The target was a BAR domain-containing protein from a Deltaproteobacteria bacterium, or possibly one domain of it.

Target sequence: MSERMKMLKEVAICADKFPKKTESLGGIATEAFGNKHKAQIKSLENIANTALKVSDVLDYIKRQTGKSEQDKRWKSKQLGERLLNEIREHLKKDRDTVCKRLNITAEENHLEVYLLLIREFVRQVVIHYEYEISKL

Starting minibinder sequence: MRRRRRRLRRRRRLLDEFFERLFEVRRVMPPERFMRLFDRLIEELDRFEDTDPSDEEYERFMERLMRELDKIFEEARRR

In silico complex, binder last:
């Protein structure tokens, strides 16, 4: 099994523990954007999938939150702030856990693990959003 | 019920096509310029969606955005 495959496997193990949070955030996103504004959540997914740095994802969320009126869109039930907190705090700890377990020390590989975790987390949020939208 | 599901699938396909083209434009311009474009187009789409458009209006709007992306792609590639 290649080093990359081991990395993907460990990320997947962490991602299996995301559902409680991603279900909650998916529900909040459904309230924030509804069926009418799917582009808002799809844009987050696309930024996460294409980002070369974690700051690209964080800055996007900050910009969208800053543009939002109180209690709307990215400020609905603190959606933007909750997403920022998950990335900056919890996924960062998950990154450190994966890297320690695999004895990964290079900064480039730490970044790759972190981005993989962010992508999986965002993917799940979008899946739960889509699921909740399907019920409307 | 079937008519609603077909309507939702059509809009989803148009949105997916839009993002595919947006990704192509990303490949031909500096990251900062791309992010400004991305933010502008998502904001424009959000405002349009707030007008509660018909399926035909939505399709025309999305086709217009995709034509704009094609034009931007061609202009950026020439540089």
């Amino acid at each position: 099994m290649s080093e990359r495959m081991k990395m993907l496997k460990e990320v997947a193990i962490c991602a299996d523990k995301f559902p409680k949070k991603t279900e909650s955030l998916g529900g909040i996103a459904t309230e924030a954007f509804g069926n009418k504004h799917k582009a808002q959540i799809k844009s987050l997914e696309n930024i996460a999938n294409t980002a070369l740095k974690v700051s690209d994802v964080l800055d996007y969320i900050k910009r969208q939150t800053g543009k939002s009126e109180q209690d709307k869109r990215w400020k609905s039930k603190q959606l933007g702030e909750r997403l920022l907190n998950e990335i900056r705090e919890h996924l960062k700890k998950d990154r450190d856990t994966v890297c320690k377990r695999l004895n990964i020390t290079a900064e480039e590989n730490h970044l790759e693990v972190y981005l993989l975790l962010i992508r999986e987390f965002v993917r799940q949020v979008v899946i739960h959003y889509e699921y909740e939208i399907s019920k409307l | 019920m079937r008519r609603r599901r077909r309507r939702l699938r059509r809009r989803r396909r148009l949105l997916d096509e839009f993002f595919e083209r947006l990704f192509e434009v990303r490949r031909v311009m500096p990251p900062e310029r791309f992010m400004r474009l991305f933010d502008r187009l998502i904001e424009e789409l959000d405002r349009f969606e707030d007008t509660d458009p018909s399926d035909e209006e939505y399709e025309r709007f999305m086709e217009r955005l995709m034509r704009e992306l094609d034009k931007i792609f061609e202009e950026a590639r020439r540089r």

All structures were computer models, and the effects on binding were predicted from them rather than measured.

## Trial 1: Position 19

The binder's first helix was mutated from F to L at position 19, where the ring had rested against target residues K42, S43 and N46. Predicted binding was unchanged. Leucine only grazed those residues, and other contacts rearranged, with the binder's R26 gaining a salt bridge to the target's D56. Such shifts may have offset the looser fit. The parent sequence, the best design so far, kept F19.

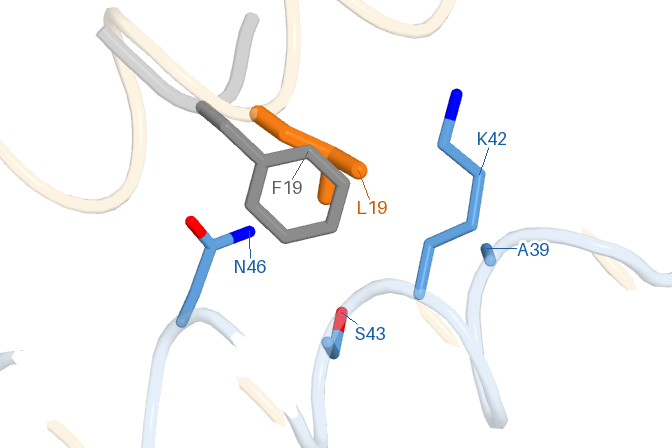
F to L at position 19 beside target residues A39, K42, S43 and N46, with the old side chain gray, the new one orange and the target's residues blue. Throughout, dashed lines are the polar contacts of just the one model drawn; a bond that most other predictions lack is treated as absent in the text.

## Trial 2: Position 8

The mutation L to N at position 8 replaced a first-helix leucine that only brushed N35, in a target loop. This variant was predicted to bind better and became the parent sequence. The new amide formed a hydrogen bond with N35, suggesting that this polar spot was better served by a polar partner than by hydrocarbon.

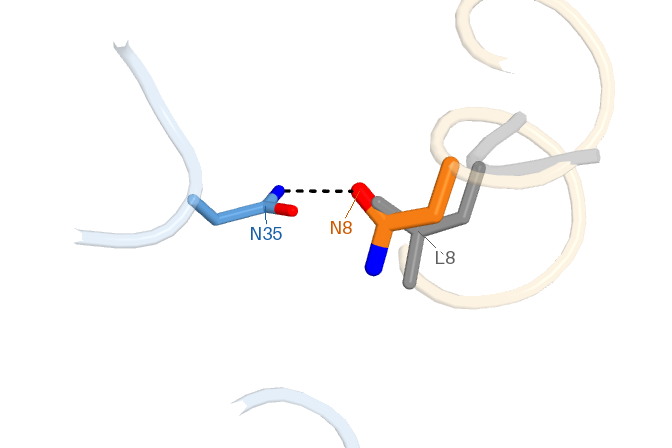
L to N at position 8, with the target's N35.

## Trial 3: Positions 4 and 39

R to Y at position 4 was combined with D to N at position 39. The binder's R4 had scarcely reached the target's L136, while D39, in the second helix, had formed a salt bridge with the target's R63. The pair was predicted to be damaging and was dropped. The variant could not be placed reliably on the target. Losing the salt bridge may have mattered, but neither mutation was tested alone.

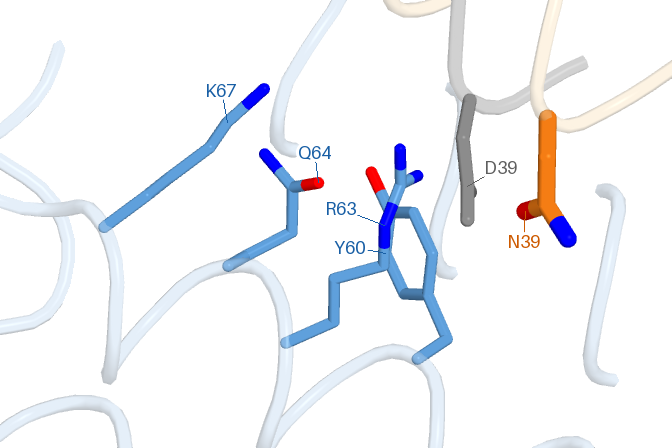
D to N at position 39, with target residues Y60, R63, Q64 and K67.

## Trial 4: Position 50

The mutation was D to Y at position 50, in the second helix. The aspartate had lain against the target's H37, hydrogen-bonded to it and paired with the target's R73. Predicted binding was reduced, so D50 stayed. No dependable arrangement of the complex emerged. A bulky, neutral ring probably could not replace a compact carboxylate that served both loop residues.

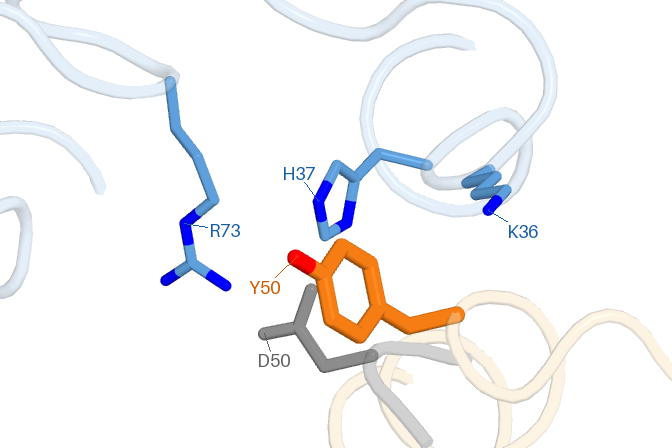
D to Y at position 50, with target residues K36, H37 and R73.

## Trial 5: Positions 26 and 42

R to Q at position 26 accompanied I to V at position 42. The binder's R26 had leaned on the target's T50, and I42 on the target's S43. The variant was predicted to bind worse and was set aside. Its position on the target was uncertain. Both side chains became shorter, which may have loosened the fit, though their effects could not be separated.

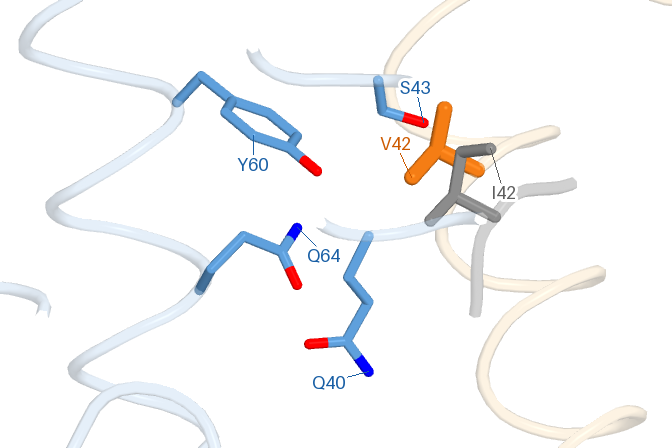
I to V at position 42, with target residues Q40, S43, Y60 and Q64.

## Trial 6: Position 26

R to I at position 26 removed the first-helix arginine that lay against the target's T50. The mutation was predicted to be tolerated, and the parent sequence stayed as it was. Isoleucine made no lasting contact with the target, and the binder's D46 lost touch with the target's Q40. The arginine thus appeared dispensable, which cast some suspicion on the valine in trial 5.

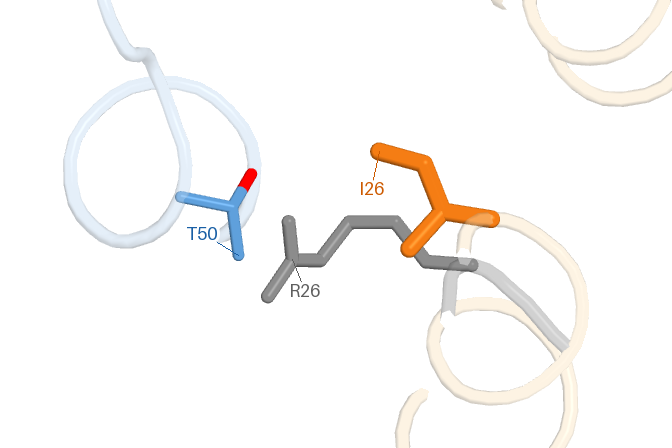
R to I at position 26, with the target's T50.

## Trial 7: Positions 49 and 50

E to K at position 49 was paired with D to E at position 50. The binder's E49 had contacted the target's K36 and hydrogen-bonded to its H37, while D50 had engaged H37 and R73. Predicted binding was sharply reduced, and both mutations were discarded. The model gave no trustworthy binding geometry. Lysine may have been repelled by this basic target loop, and the longer glutamate may have overshot the aspartate's partners.

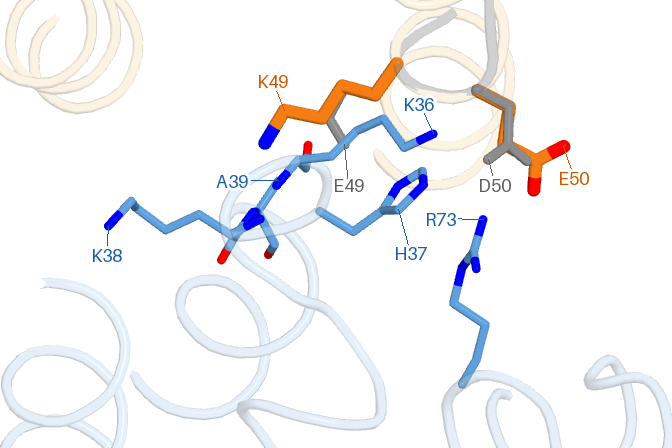
E to K at position 49 and D to E at position 50, laid onto the earlier design's pose, with target residues K36, H37, K38, A39 and R73.

## Trial 8: Positions 8 and 49

This trial joined N to Q at position 8 with E to T at position 49. The asparagine had hydrogen-bonded to the target's N35, and the glutamate had met the target's K36 and H37. The combination was predicted to be damaging and was not kept. With no reliable model of the complex, the contacts offered no explanation. Glutamine preserved the amide, so threonine seemed the more drastic substitution.

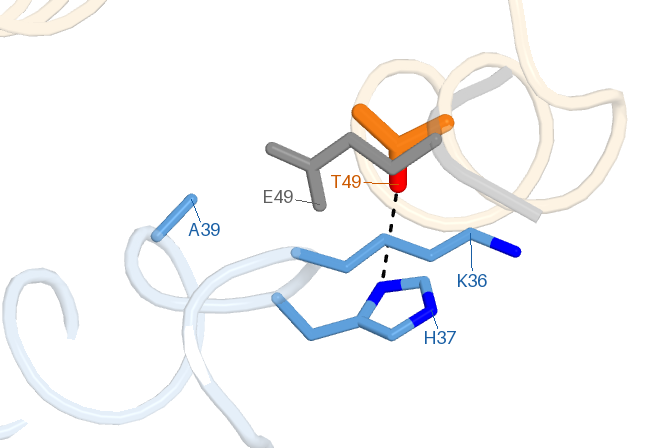
E to T at position 49, with target residues K36, H37 and A39.

## Trial 9: Position 49

E to A at position 49 trimmed the side chain that had touched the target's K36 and hydrogen-bonded to its H37. Predicted binding was improved, and A49 entered the parent sequence. Alanine kept only the contact with K36, so the hydrogen bond was evidently expendable. A small, helix-favoring residue may have let the second helix settle more comfortably against the target loop.

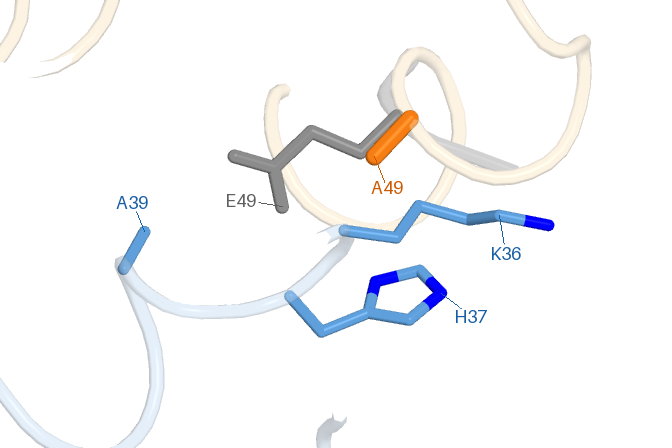
E to A at position 49, with target residues K36, H37 and A39.

## Trial 10: Position 42

The second helix was mutated from I to A at position 42, where isoleucine had pressed against the target's S43. The variant was predicted to bind much worse, and I42 was retained. No convincing docked structure was obtained. Removing most of the side chain probably left a hollow in the interface or weakened the binder's own packing, consistent with the valine variant in trial 5.

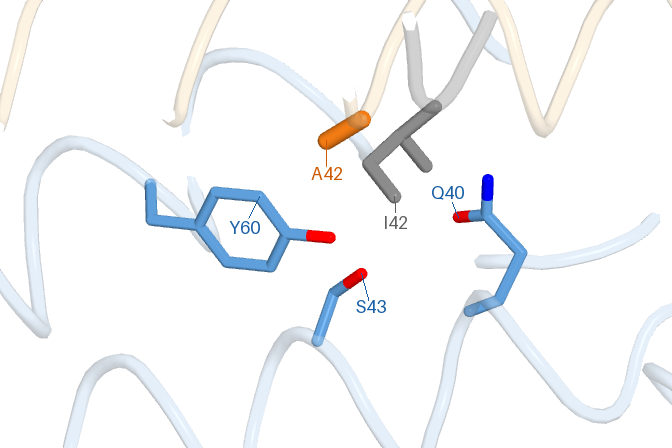
I to A at position 42, with target residues Q40, S43 and Y60.

## Trial 11: Positions 45 and 50

L to H at position 45 came with D to N at position 50. The binder's L45 had covered the target's A39, and D50 had bridged the target's H37 and R73. The pair was predicted to be severely damaging and was abandoned. How the variant sat on the target remained unresolved. A polar ring facing a methyl group and a neutral amide facing arginine were both plausible causes.

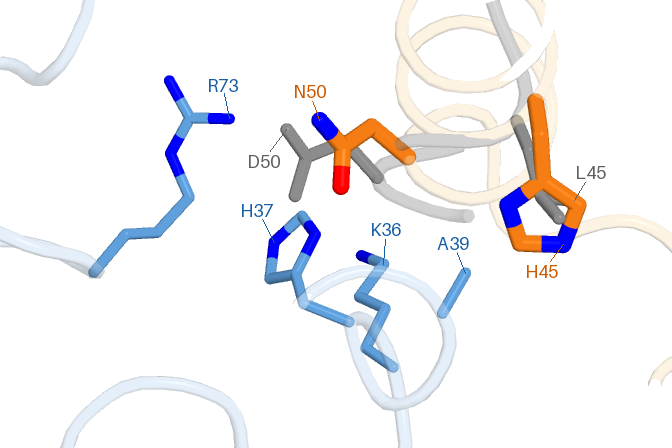
L to H at position 45 and D to N at position 50, with target residues K36, H37, A39 and R73.

## Trial 12: Positions 8 and 12

The first helix received N to Q at position 8 and R to D at position 12. The binder's N8 had hydrogen-bonded to the target's N35, while R12 had sat near the target's K38, another positive charge. The variant was predicted to bind better, and both mutations were carried forward. Q8 preserved the hydrogen bond, and D12 formed a salt bridge with K38. Turning repulsion into attraction was a plausible explanation, although no variant isolated it.

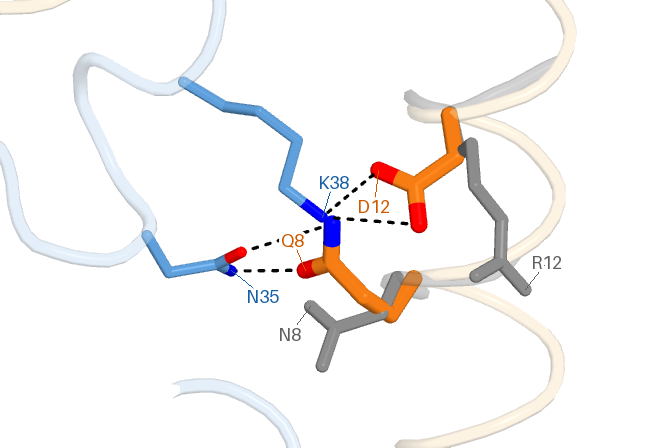
N to Q at position 8 and R to D at position 12, with target residues N35 and K38.

## Trial 13: Position 49

A to T at position 49 enlarged the residue that nestled against the target's K36. Predicted binding was greatly reduced, so alanine remained. Threonine did hydrogen-bond to the target's H37, and the contacts alone did not explain the loss. Unlike alanine and glutamate, threonine branches next to the backbone and favors helices poorly, which may also have mattered in trial 8.

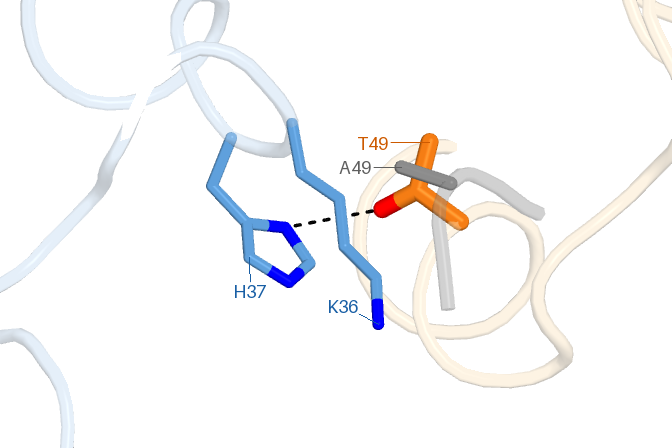
A to T at position 49, with target residues K36 and H37.

## Trial 14: Positions 15 and 19

L to I at position 15 was made alongside F to M at position 19. The leucine had lain against target residues K38 and A39, and the phenylalanine against K42, S43 and N46. The variant was predicted to bind far worse and was rejected. I15 hardly reached its partners, whereas M19 kept the ring's contacts and also touched the target's A39. Since position 19 had tolerated leucine, the altered branching at position 15 was the likelier cause, though this was not tested alone.

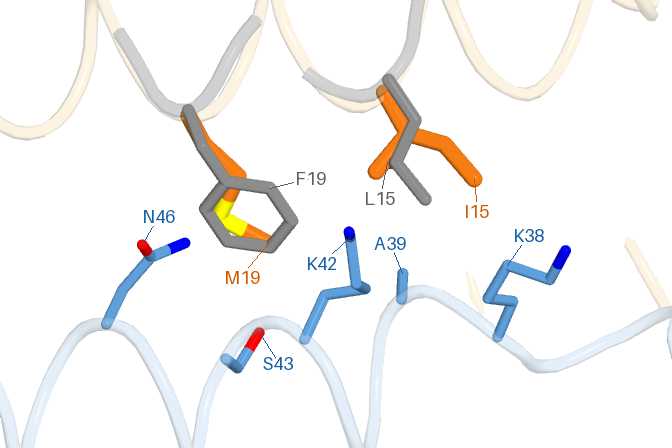
L to I at position 15 and F to M at position 19, with target residues K38, A39, K42, S43 and N46.

## Trial 15: Positions 26 and 39

R to L at position 26 was combined with D to F at position 39. The arginine had touched the target's T50 and hydrogen-bonded to its backbone, and the aspartate had paired with the target's R63. Together the mutations were predicted to be advantageous, and both joined the parent sequence.

L26 only skimmed T50, but F39 lay against the target's Y60 and R63. Elsewhere, the binder's F23 gained contact with the target's I47, while I42 eased away from the target's S43. An aromatic ring can stack with tyrosine and arginine, perhaps repaying the lost salt bridge as asparagine in trial 3 could not. The credit nevertheless belonged to the pair.

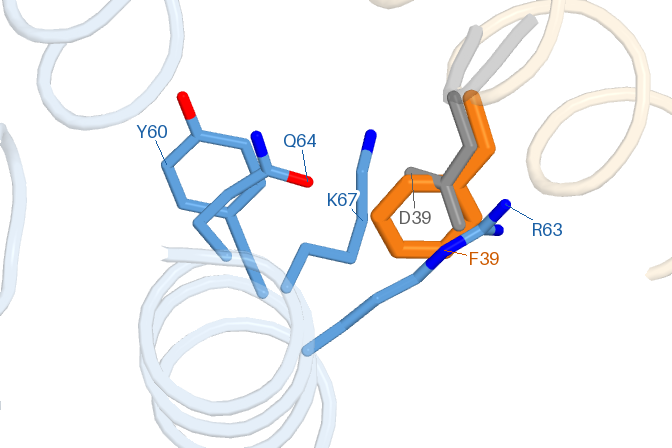
D to F at position 39, with target residues Y60, R63, Q64 and K67.

## Trial 16: Positions 42 and 49

I to A at position 42 was paired with A to T at position 49. By now I42 only lightly touched the target's Q40 and S43, while A49 still met the target's K36. Predicted binding was strongly reduced, and neither mutation was kept. A42 grazed S43, T49 contacted K36 and H37, and the binder's D46 lost its hydrogen bond to H37. Each mutation had been damaging alone in earlier predictions, so both probably contributed.

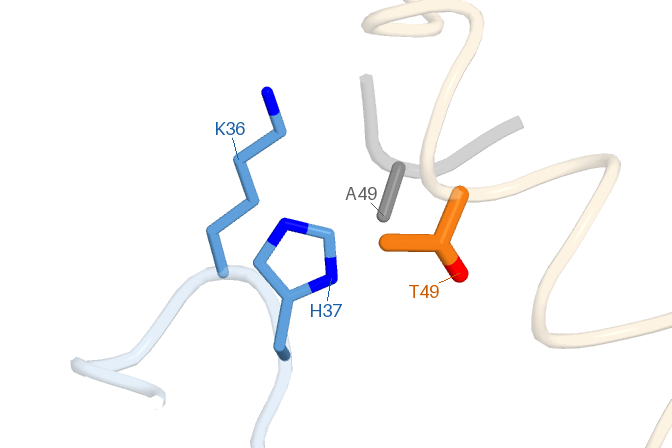
A to T at position 49, with target residues K36 and H37.

## Trial 17: Position 55

D to A at position 55 altered a third-helix residue with no persistent target contact. Predicted binding was unchanged, and the parent sequence kept D55. Alanine made no lasting contact either, so the position probably lay outside the interface.

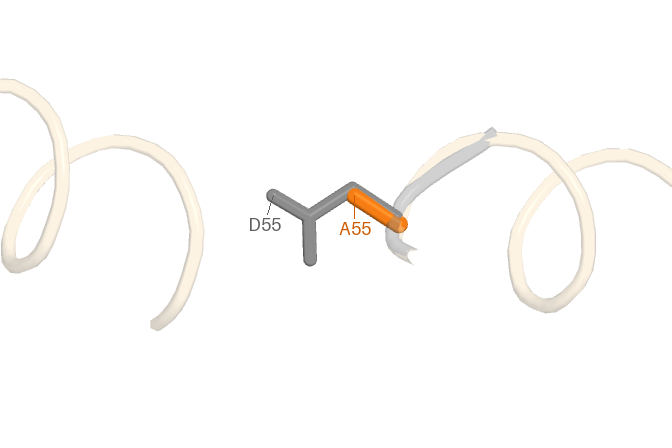
D to A at position 55, with no target residue close enough to be drawn.

## What the predictions favored

The best design came from trial 15. It carried Q8, D12, L26, F39 and A49, had a confidently modelled interface, and was predicted to bind far better than the starting sequence.

Final sequence: MRRRRRRQRRRDRLLDEFFERLFEVLRVMPPERFMRLFFRLIEELDRFADTDPSDEEYERFMERLMRELDKIFEEARRR

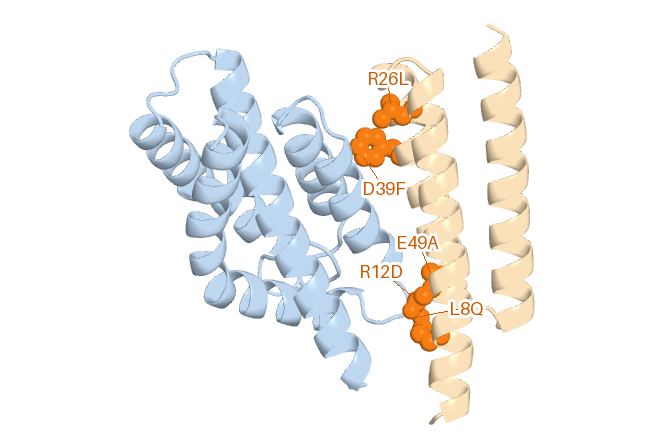
The final complex, with the target pale blue, the binder pale orange and the side chains that differ from the start as orange spheres.

The predictions favored a nonpolar center spread over the binder's first two helices. L15 and L45 covered the target's A39, while F19, F23, M35 and F38 lined the target helix from A39 to T50. F39 met the target's Y60 and R63. Position 42 needed isoleucine's bulk despite its light contact, whereas positions 19 and 26 allowed some variation.

Around that center, the favored design matched the target's basic residues with acids: D12 with K38, E43 with K67, D50 with R73 and D52 with K36. An amide at position 8 suited the target's N35, the binder's D46 and D50 hydrogen-bonded to H37, and a small alanine was preferred at position 49.

The predictions argued against shrinking I42, putting threonine at position 49 or replacing D50. Less certainly, because these mutations came in pairs, they discouraged isoleucine at position 15, histidine at position 45 and positive charge facing the target's K36 or K38.